# Side-chain requirements for a minibinder against an Oleiphilus HD domain protein

The target is an HD domain-containing protein from Oleiphilus, and the sequence used here may represent only one of its domains.

Target sequence: MSEAIALKSIDELFSLFEQYGNEHYGEGVSQSLHMRQCATLAEQEDAGDALIAAALLHDIGHFHAYEHNANYEQDFHHERVGVTMLDTLFPKQITDPIRLHVAAKRYLCAKDDGYLNSLSEASKQSLAVQGGPMTEKQMRSFEQSNSFSNAIALRRYDDEGKKIDQGAAPLSYFRPLLERLIKN

The binding site joins two stretches of helix and loop, one running from Gln37 to Ile52 and the other from Gln166 to Arg180. The binder is a helical minibinder of 71 residues.

Starting binder sequence: MSKEEAEEVQSILRSAFRRMRKAGASKKDLRAALSVMPESVEAAHERVRAYKRKIIEENPEAAEKLKDLGE

Here is the predicted structure of the unmutated complex.
Amino acid sequence: MSEAIALKSIDELFSLFEQYGNEHYGEGVSQSLHMRQCATLAEQEDAGDALIAAALLHDIGHFHAYEHNANYEQDFHHERVGVTMLDTLFPKQITDPIRLHVAAKRYLCAKDDGYLNSLSEASKQSLAVQGGPMTEKQMRSFEQSNSFSNAIALRRYDDEGKKIDQGAAPLSYFRPLLERLIKN
Amino acid sequence: MSKEEAEEVQSILRSAFRRMRKAGASKKDLRAALSVMPESVEAAHERVRAYKRKIIEENPEAAEKLKDLGE
Repeated sequence: MSEAIALKSIDELFSLFEQYGNEHYGEGVSQSLHMRQCATLAEQEDAGDALIAAALLHDIGHFHAYEHNANYEQDFHHERVGVTMLDTLFPKQITDPIRLHVAAKRYLCAKDDGYLNSLSEASKQSLAVQGGPMTEKQMRSFEQSNSFSNAIALRRYDDEGKKIDQGAAPLSYFRPLLERLIKN
Repeated sequence: MSKEEAEEVQSILRSAFRRMRKAGASKKDLRAALSVMPESVEAAHERVRAYKRKIIEENPEAAEKLKDLGE
């Protein structure tokens, strides 16, 4: 499997949305719509620029998988791939919640039986491949992360951003935000 | 639309709809309001005024919080 390569510009990033954004996320929505709904929700909740950007970009690692036609019977760690793609463009305040958003799912499954029971069967299957609900020891360690609150918030946007009958802000709305957040 | 105009449109919509959200506007209505990028700064202001009217009709108490919005 090819190693992920860091993106060089917002244009290159948006090209991935254009090229692969119509792939099915699941739940009846496209990958692009899902990511844009997550960012739109974060915008509406006044989550802050870094978390809005993290919501927009959190699943970008899936575009690498689509581009390389990867066969997945295992966890390919899309959140880590996504961070590799974004790390040269964006600071840790954006990429750390992305790195941790799968761990946040595992945390919520352990902390809240209602959350675990509400997951679709596809989400329960991916949870198992990703390591299942956290143990008590893992939860305490995760709670000490500097990005704990943002990872949890991002995961909740991730869970909500799959509304078939609702829209989202277009990429053009988010471009000025991303331009302001790029590392120099 | 120019880069500068796109930045101003985003700023207008963000500022106005965050205020509307805090004044009681529903997430669904504001998602719809953001779903299409206005083609100009003038169109962005008109969108803000239209949704301000809608929000106040649904929540008359919001009128005071939104009084100066949409100038």

All structures and binding changes described here are computational predictions, not experimental observations. Each variant is made from, and compared with, the working design, meaning the best design up to that point.

## 1. M37F

The prediction for M37F is that binding is sharply down. The binder's Met37 lies in a loop and rests against the target's Tyr173. With phenylalanine there, the binder cannot be placed reliably on the target. A rigid ring may fit poorly where flexible methionine can adapt its shape. The starting sequence remains the working design.

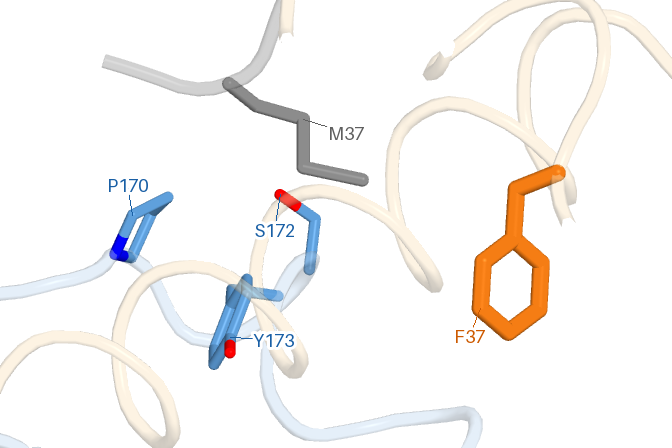
M37F overlaid on the earlier design's pose, with the old side chain in gray, the new one in orange, and target residues Pro170, Ser172 and Tyr173 in blue. The close-ups each come from a single predicted structure, whose polar contacts are dashed; the text counts only contacts that most of the models share.

## 2. H45R

With H45R in place, the binder is predicted to outperform the working design. Position 45, in the binder's third helix, makes no consistent target contact as either histidine or arginine. Elsewhere, the binder's Arg18 gains hydrogen bonds to the target backbone at Glu43 and Ala47, and its Lys27 settles against the target's Leu41. The benefit therefore appears indirect, although the contacts do not reveal how it arises. H45R is carried forward.

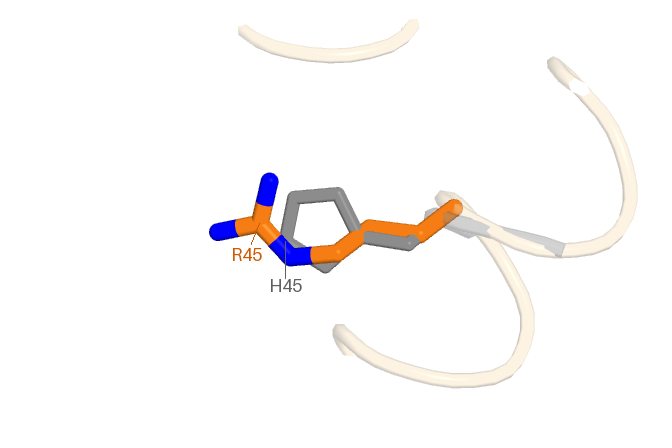
H45R, with no target residue near enough to be drawn.

## 3. E7R

Variant E7R is modelled as a severely compromised binder. Glu7, in the binder's first helix, lies against the target's Pro176 and forms a salt bridge with its Arg180, whereas arginine only grazes them. The binder's Arg18 also loses its hydrogen bonds to the target backbone, and its Arg21 trades a salt bridge with target Glu45 for contact with Gln44, including a backbone hydrogen bond. Reversing the charge near Arg180 probably turns attraction into repulsion and unsettles the helix. Glu7 is retained.

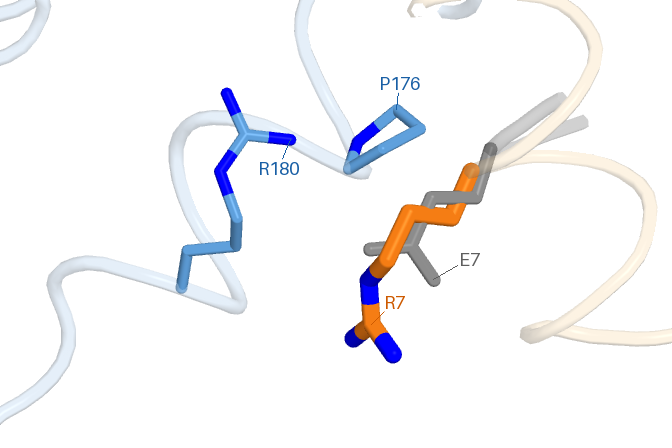
E7R beside the target's Pro176 and Arg180.

## 4. R31F

The predicted effect of R31F on binding, judged against the working design, is an improvement. Arg31, in the binder's second helix, contacts the target's Gln37, Gln166 and Gly167 and hydrogen-bonds to Gln166. Phenylalanine gives up that bond and lies against Gln37, Thr40 and Leu41 on the target helix. Covering the nonpolar parts of these residues is plausibly worth more than a polar bond that must compete with water. The working design becomes R31F + H45R.

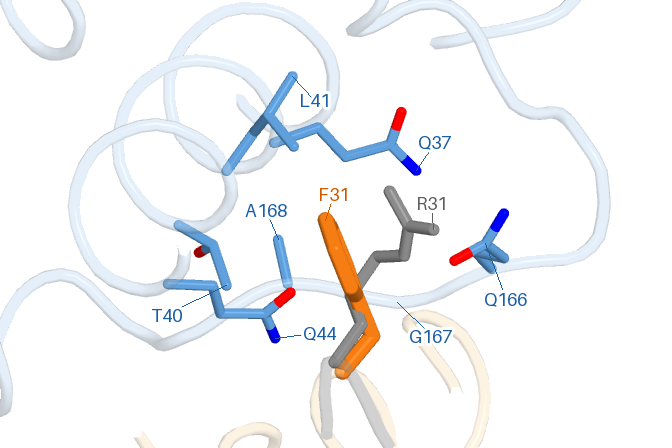
R31F among the target's Gln37, Thr40, Leu41, Gln44 and Gln166 to Ala168.

## 5. M37F

With M37F in place on the updated working design, predicted binding falls steeply. Phenylalanine touches the target's Ser172 and Tyr173, as methionine does, but the binder shifts on the site. Its Arg18 loses the backbone hydrogen bonds to target Glu43 and Ala47, and its Lys22 loses a salt bridge to target Asp46. Together with variant 1, this suggests that the ring cannot be accommodated without disturbing the wider interface. Met37 stays.

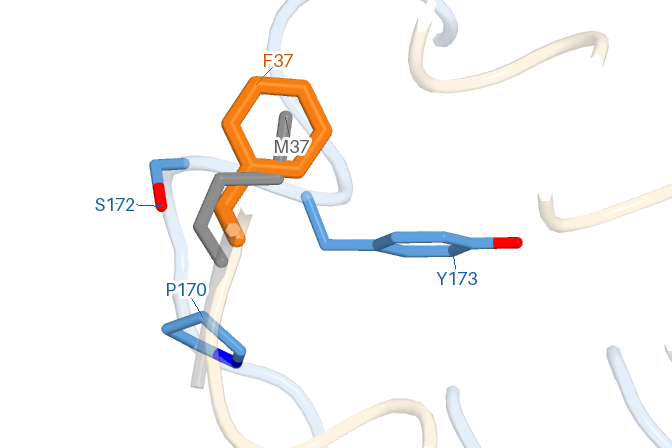
M37F next to the target's Pro170, Ser172 and Tyr173.

## 6. A6Y

A6Y is expected to weaken the complex with the target greatly. Ala6, in the binder's first helix, only brushes the target's Pro176, and the tyrosine variant has no dependable bound arrangement. A light contact need not mean spare room, and the large ring may crowd the target helix. The edit is dropped.

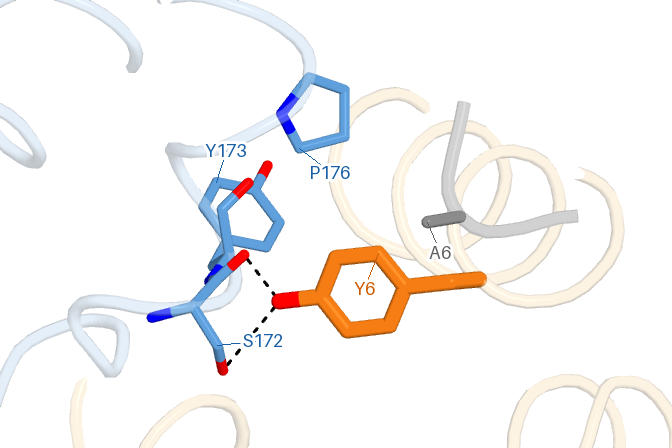
A6Y near the target's Ser172, Tyr173 and Pro176.

## 7. R14N

For R14N, the prediction is that binding is far down. Arg14, in the binder's first helix, lies along the target's Glu43 and forms salt bridges with Glu43 and Asp49, despite the nearby positive charge of target Arg180. With asparagine, the binder's placement becomes uncertain. This short, neutral side chain presumably lacks both the reach and the charge to engage those carboxylates. Arg14 is kept.

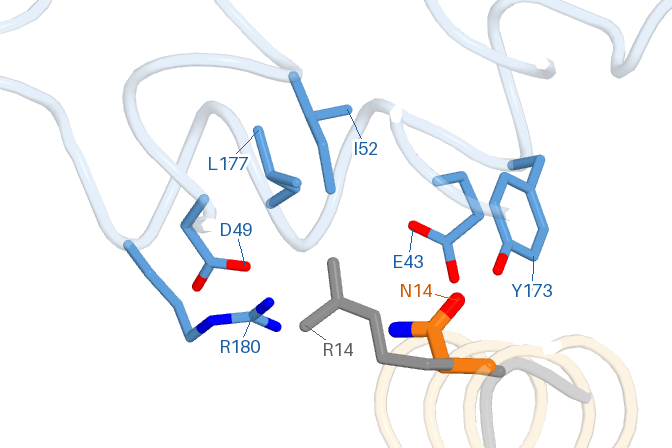
R14N overlaid on the earlier pose, with the target's Glu43, Asp49 and Arg180 among the residues drawn.

## 8. S35V

With S35V in place, the binder is predicted to underperform the working design by a wide margin. Ser35, in the binder's second helix, skims the target loop from Ala168 to Pro170, while valine sits more firmly against Gly167 and Ala168. However, the binder's Arg18 loses its hydrogen bonds to the target backbone, and its Lys27 loses a salt bridge to target Glu160. The added bulk may lever the binder away from these more distant partners. Ser35 remains.

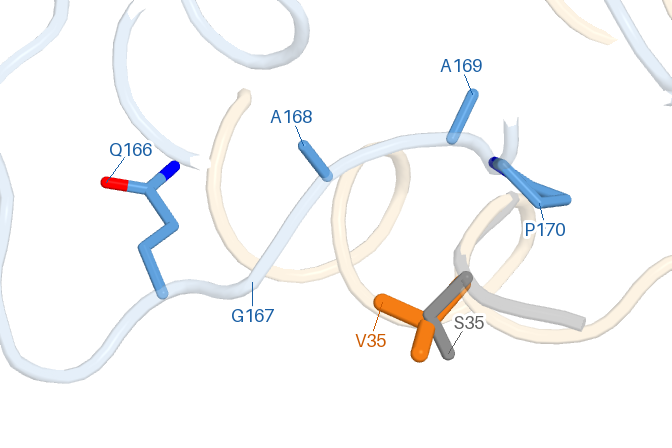
S35V beside target residues Gln166 to Pro170.

## 9. R14E

Variant R14E is predicted to behave as a badly compromised binder. No trustworthy model of the complex emerges. Glutamate puts a negative charge where the binder's Arg14 pairs with the target's Glu43 and Asp49, and the likely repulsion appears to outweigh any attraction to target Arg180. The working design is unchanged.

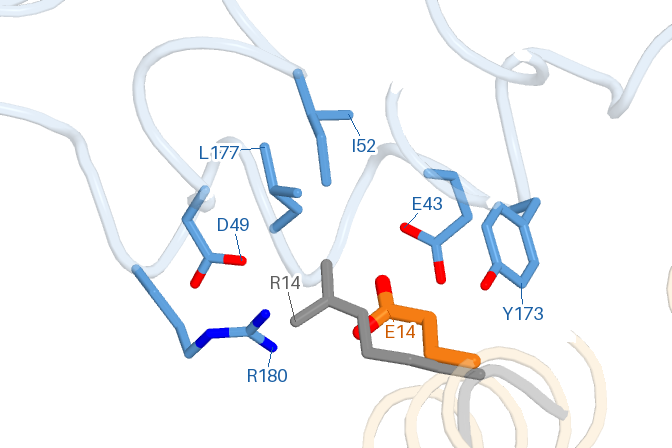
R14E superimposed on the earlier pose, near target residues including Glu43, Asp49 and Arg180.

## 10. R18Y

The computed effect of R18Y on binding, relative to the working design, is a large reduction. Arg18, in the binder's first helix, forms salt bridges with the target's Glu43 and Asp46, leans on Asp46, and hydrogen-bonds to the backbone of Glu43 and Ala47. The tyrosine variant cannot be positioned with confidence, probably because a neutral ring replaces neither arginine's charge nor its spread of hydrogen-bond donors. Arg18 is retained.

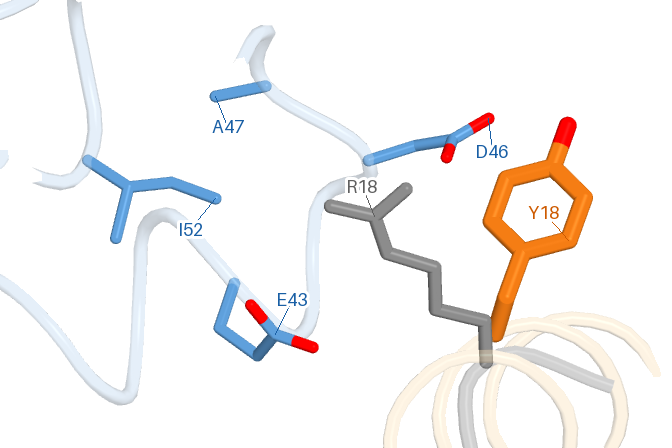
R18Y overlaid on the earlier pose, with the target's Glu43, Asp46, Ala47 and Ile52.

## 11. K3N

With K3N in place, predicted binding stays about level. Lys3, early in the binder's first helix, has only a glancing contact with the target's Glu179, and asparagine has no lasting contact at all. This peripheral charge seems to contribute little. The working design keeps Lys3.

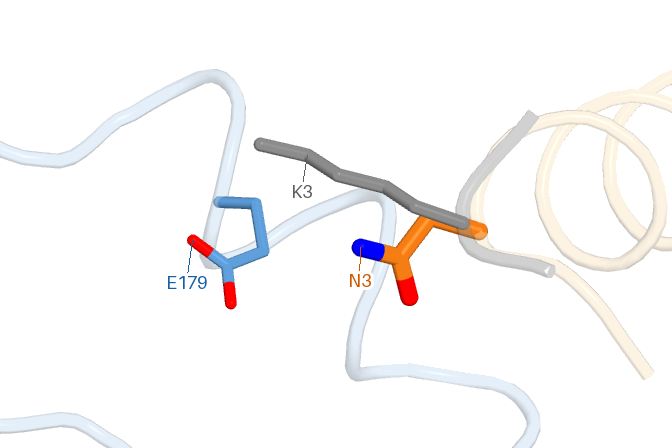
K3N near the target's Glu179.

## 12. R18V

R18V is expected to weaken the complex substantially. Valine still touches the target's Asp46, but the salt bridges and backbone hydrogen bonds made by arginine disappear, and the binder's Met37 loses contact with target Ser172. Read alongside R18Y, this suggests that position 18 depends on charge and hydrogen bonding, for which packing alone is no substitute. The edit is not adopted.

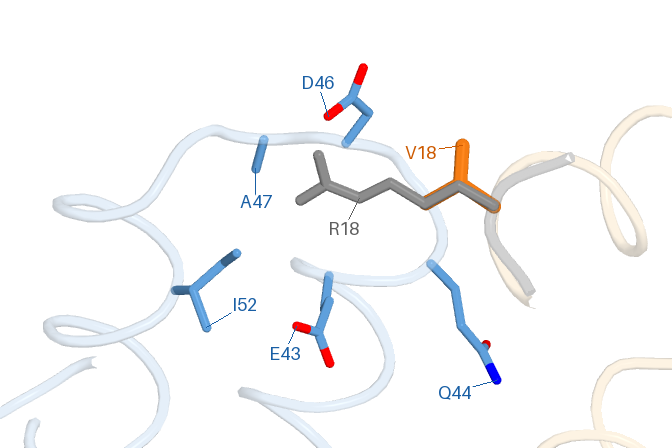
R18V with the target's Glu43, Gln44, Asp46, Ala47 and Ile52.

## 13. S35Y

The prediction for S35Y is that binding is steeply down. Where the binder's Ser35 lightly meets the target's Ala168, Ala169 and Pro170, tyrosine leaves the bound arrangement unresolved. As with valine, a reasonable inference is that the target loop passes too close to admit a larger side chain. Serine is kept.

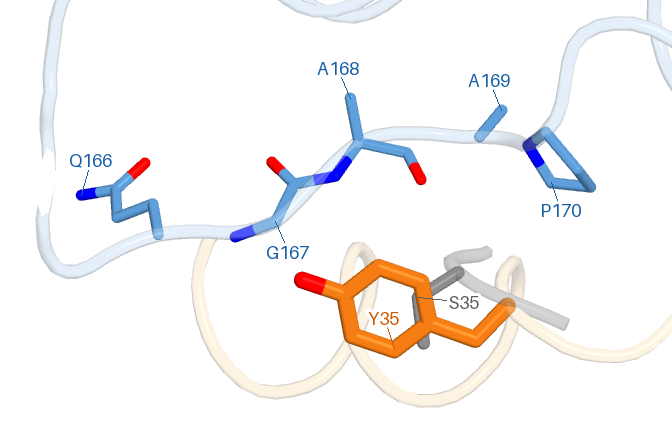
S35Y alongside target residues Gln166 to Pro170.

## 14. R14Y

With R14Y in place, the binder is predicted to fall far short of the working design. Tyrosine offers size but cannot form Arg14's salt bridges to the target's Glu43 and Asp49, and the variant has no well-defined position on the target. Asparagine, glutamate and tyrosine all lack a long, positively charged side chain, which is the likeliest common cause of their results. Arg14 stays.

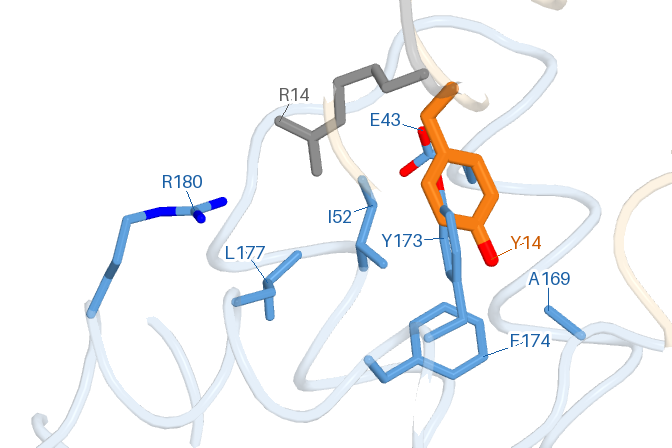
R14Y overlaid on the earlier pose, among target residues including Glu43, Ile52, Tyr173 and Arg180.

## 15. Q10E

Variant Q10E is modelled as an improved binder. Gln10, in the binder's first helix, contacts the target's Tyr173 and Pro176 and hydrogen-bonds to Arg180 and the Tyr173 backbone. Glutamate stays against Tyr173 and forms a salt bridge with Arg180, but gives up the backbone bond and the Pro176 contact. The new charge pair, made by a side chain of nearly the same size, apparently outweighs these losses and the proximity of the target's negative Glu43. Q10E is carried forward.

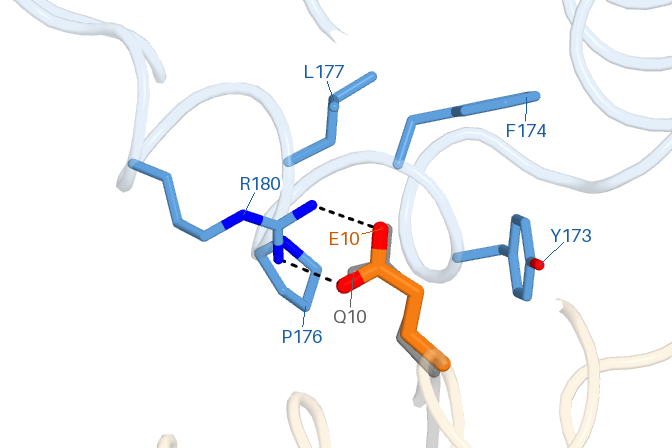
Q10E with the target's Tyr173, Phe174, Pro176, Leu177 and Arg180.

## The final design and what the target favors

The best design overall is Q10E + R31F + H45R. It is predicted to bind far better than the starting design, and its interface is modelled with confidence.

Final binder sequence: MSKEEAEEVESILRSAFRRMRKAGASKKDLFAALSVMPESVEAARERVRAYKRKIIEENPEAAEKLKDLGE

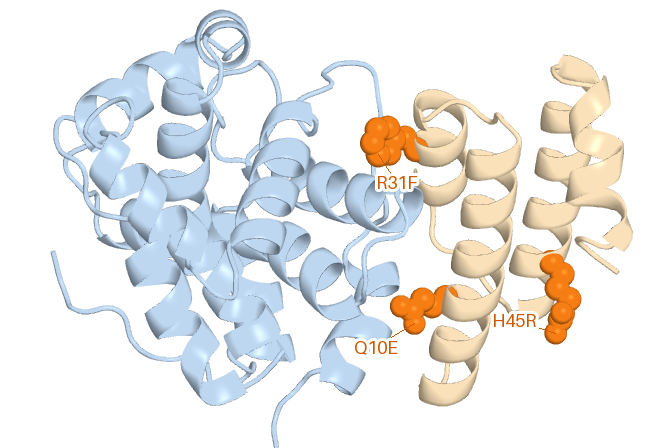
The final complex, with the target in pale blue, the binder in pale orange, and side chains that differ from the start as orange spheres.

The predictions favor a first helix whose charges complement the site. Acidic side chains at binder positions 7 and 10 suit the region around the target's Arg180, while arginines at 14 and 18 engage its Glu43, Asp46, Asp49 and neighboring backbone. The binder's Arg21, Lys22 and Lys27 add salt bridges to target Glu45 or Asp46, although no variant tests them directly.

For packing, the predictions favor phenylalanine at binder position 31, against the target's Thr40 and Leu41, and flexible methionine at 37, which joins the binder's Leu13 and Leu34 around target Tyr173. Arginine is preferred to histidine at binder position 45, apparently indirectly, while position 3 accepts lysine or asparagine. The predictions argue against replacing Arg14 or Arg18, reversing the charge at position 7, placing phenylalanine at 37, or adding bulk at 6 and 35, where small side chains appear to let the rest of the interface close.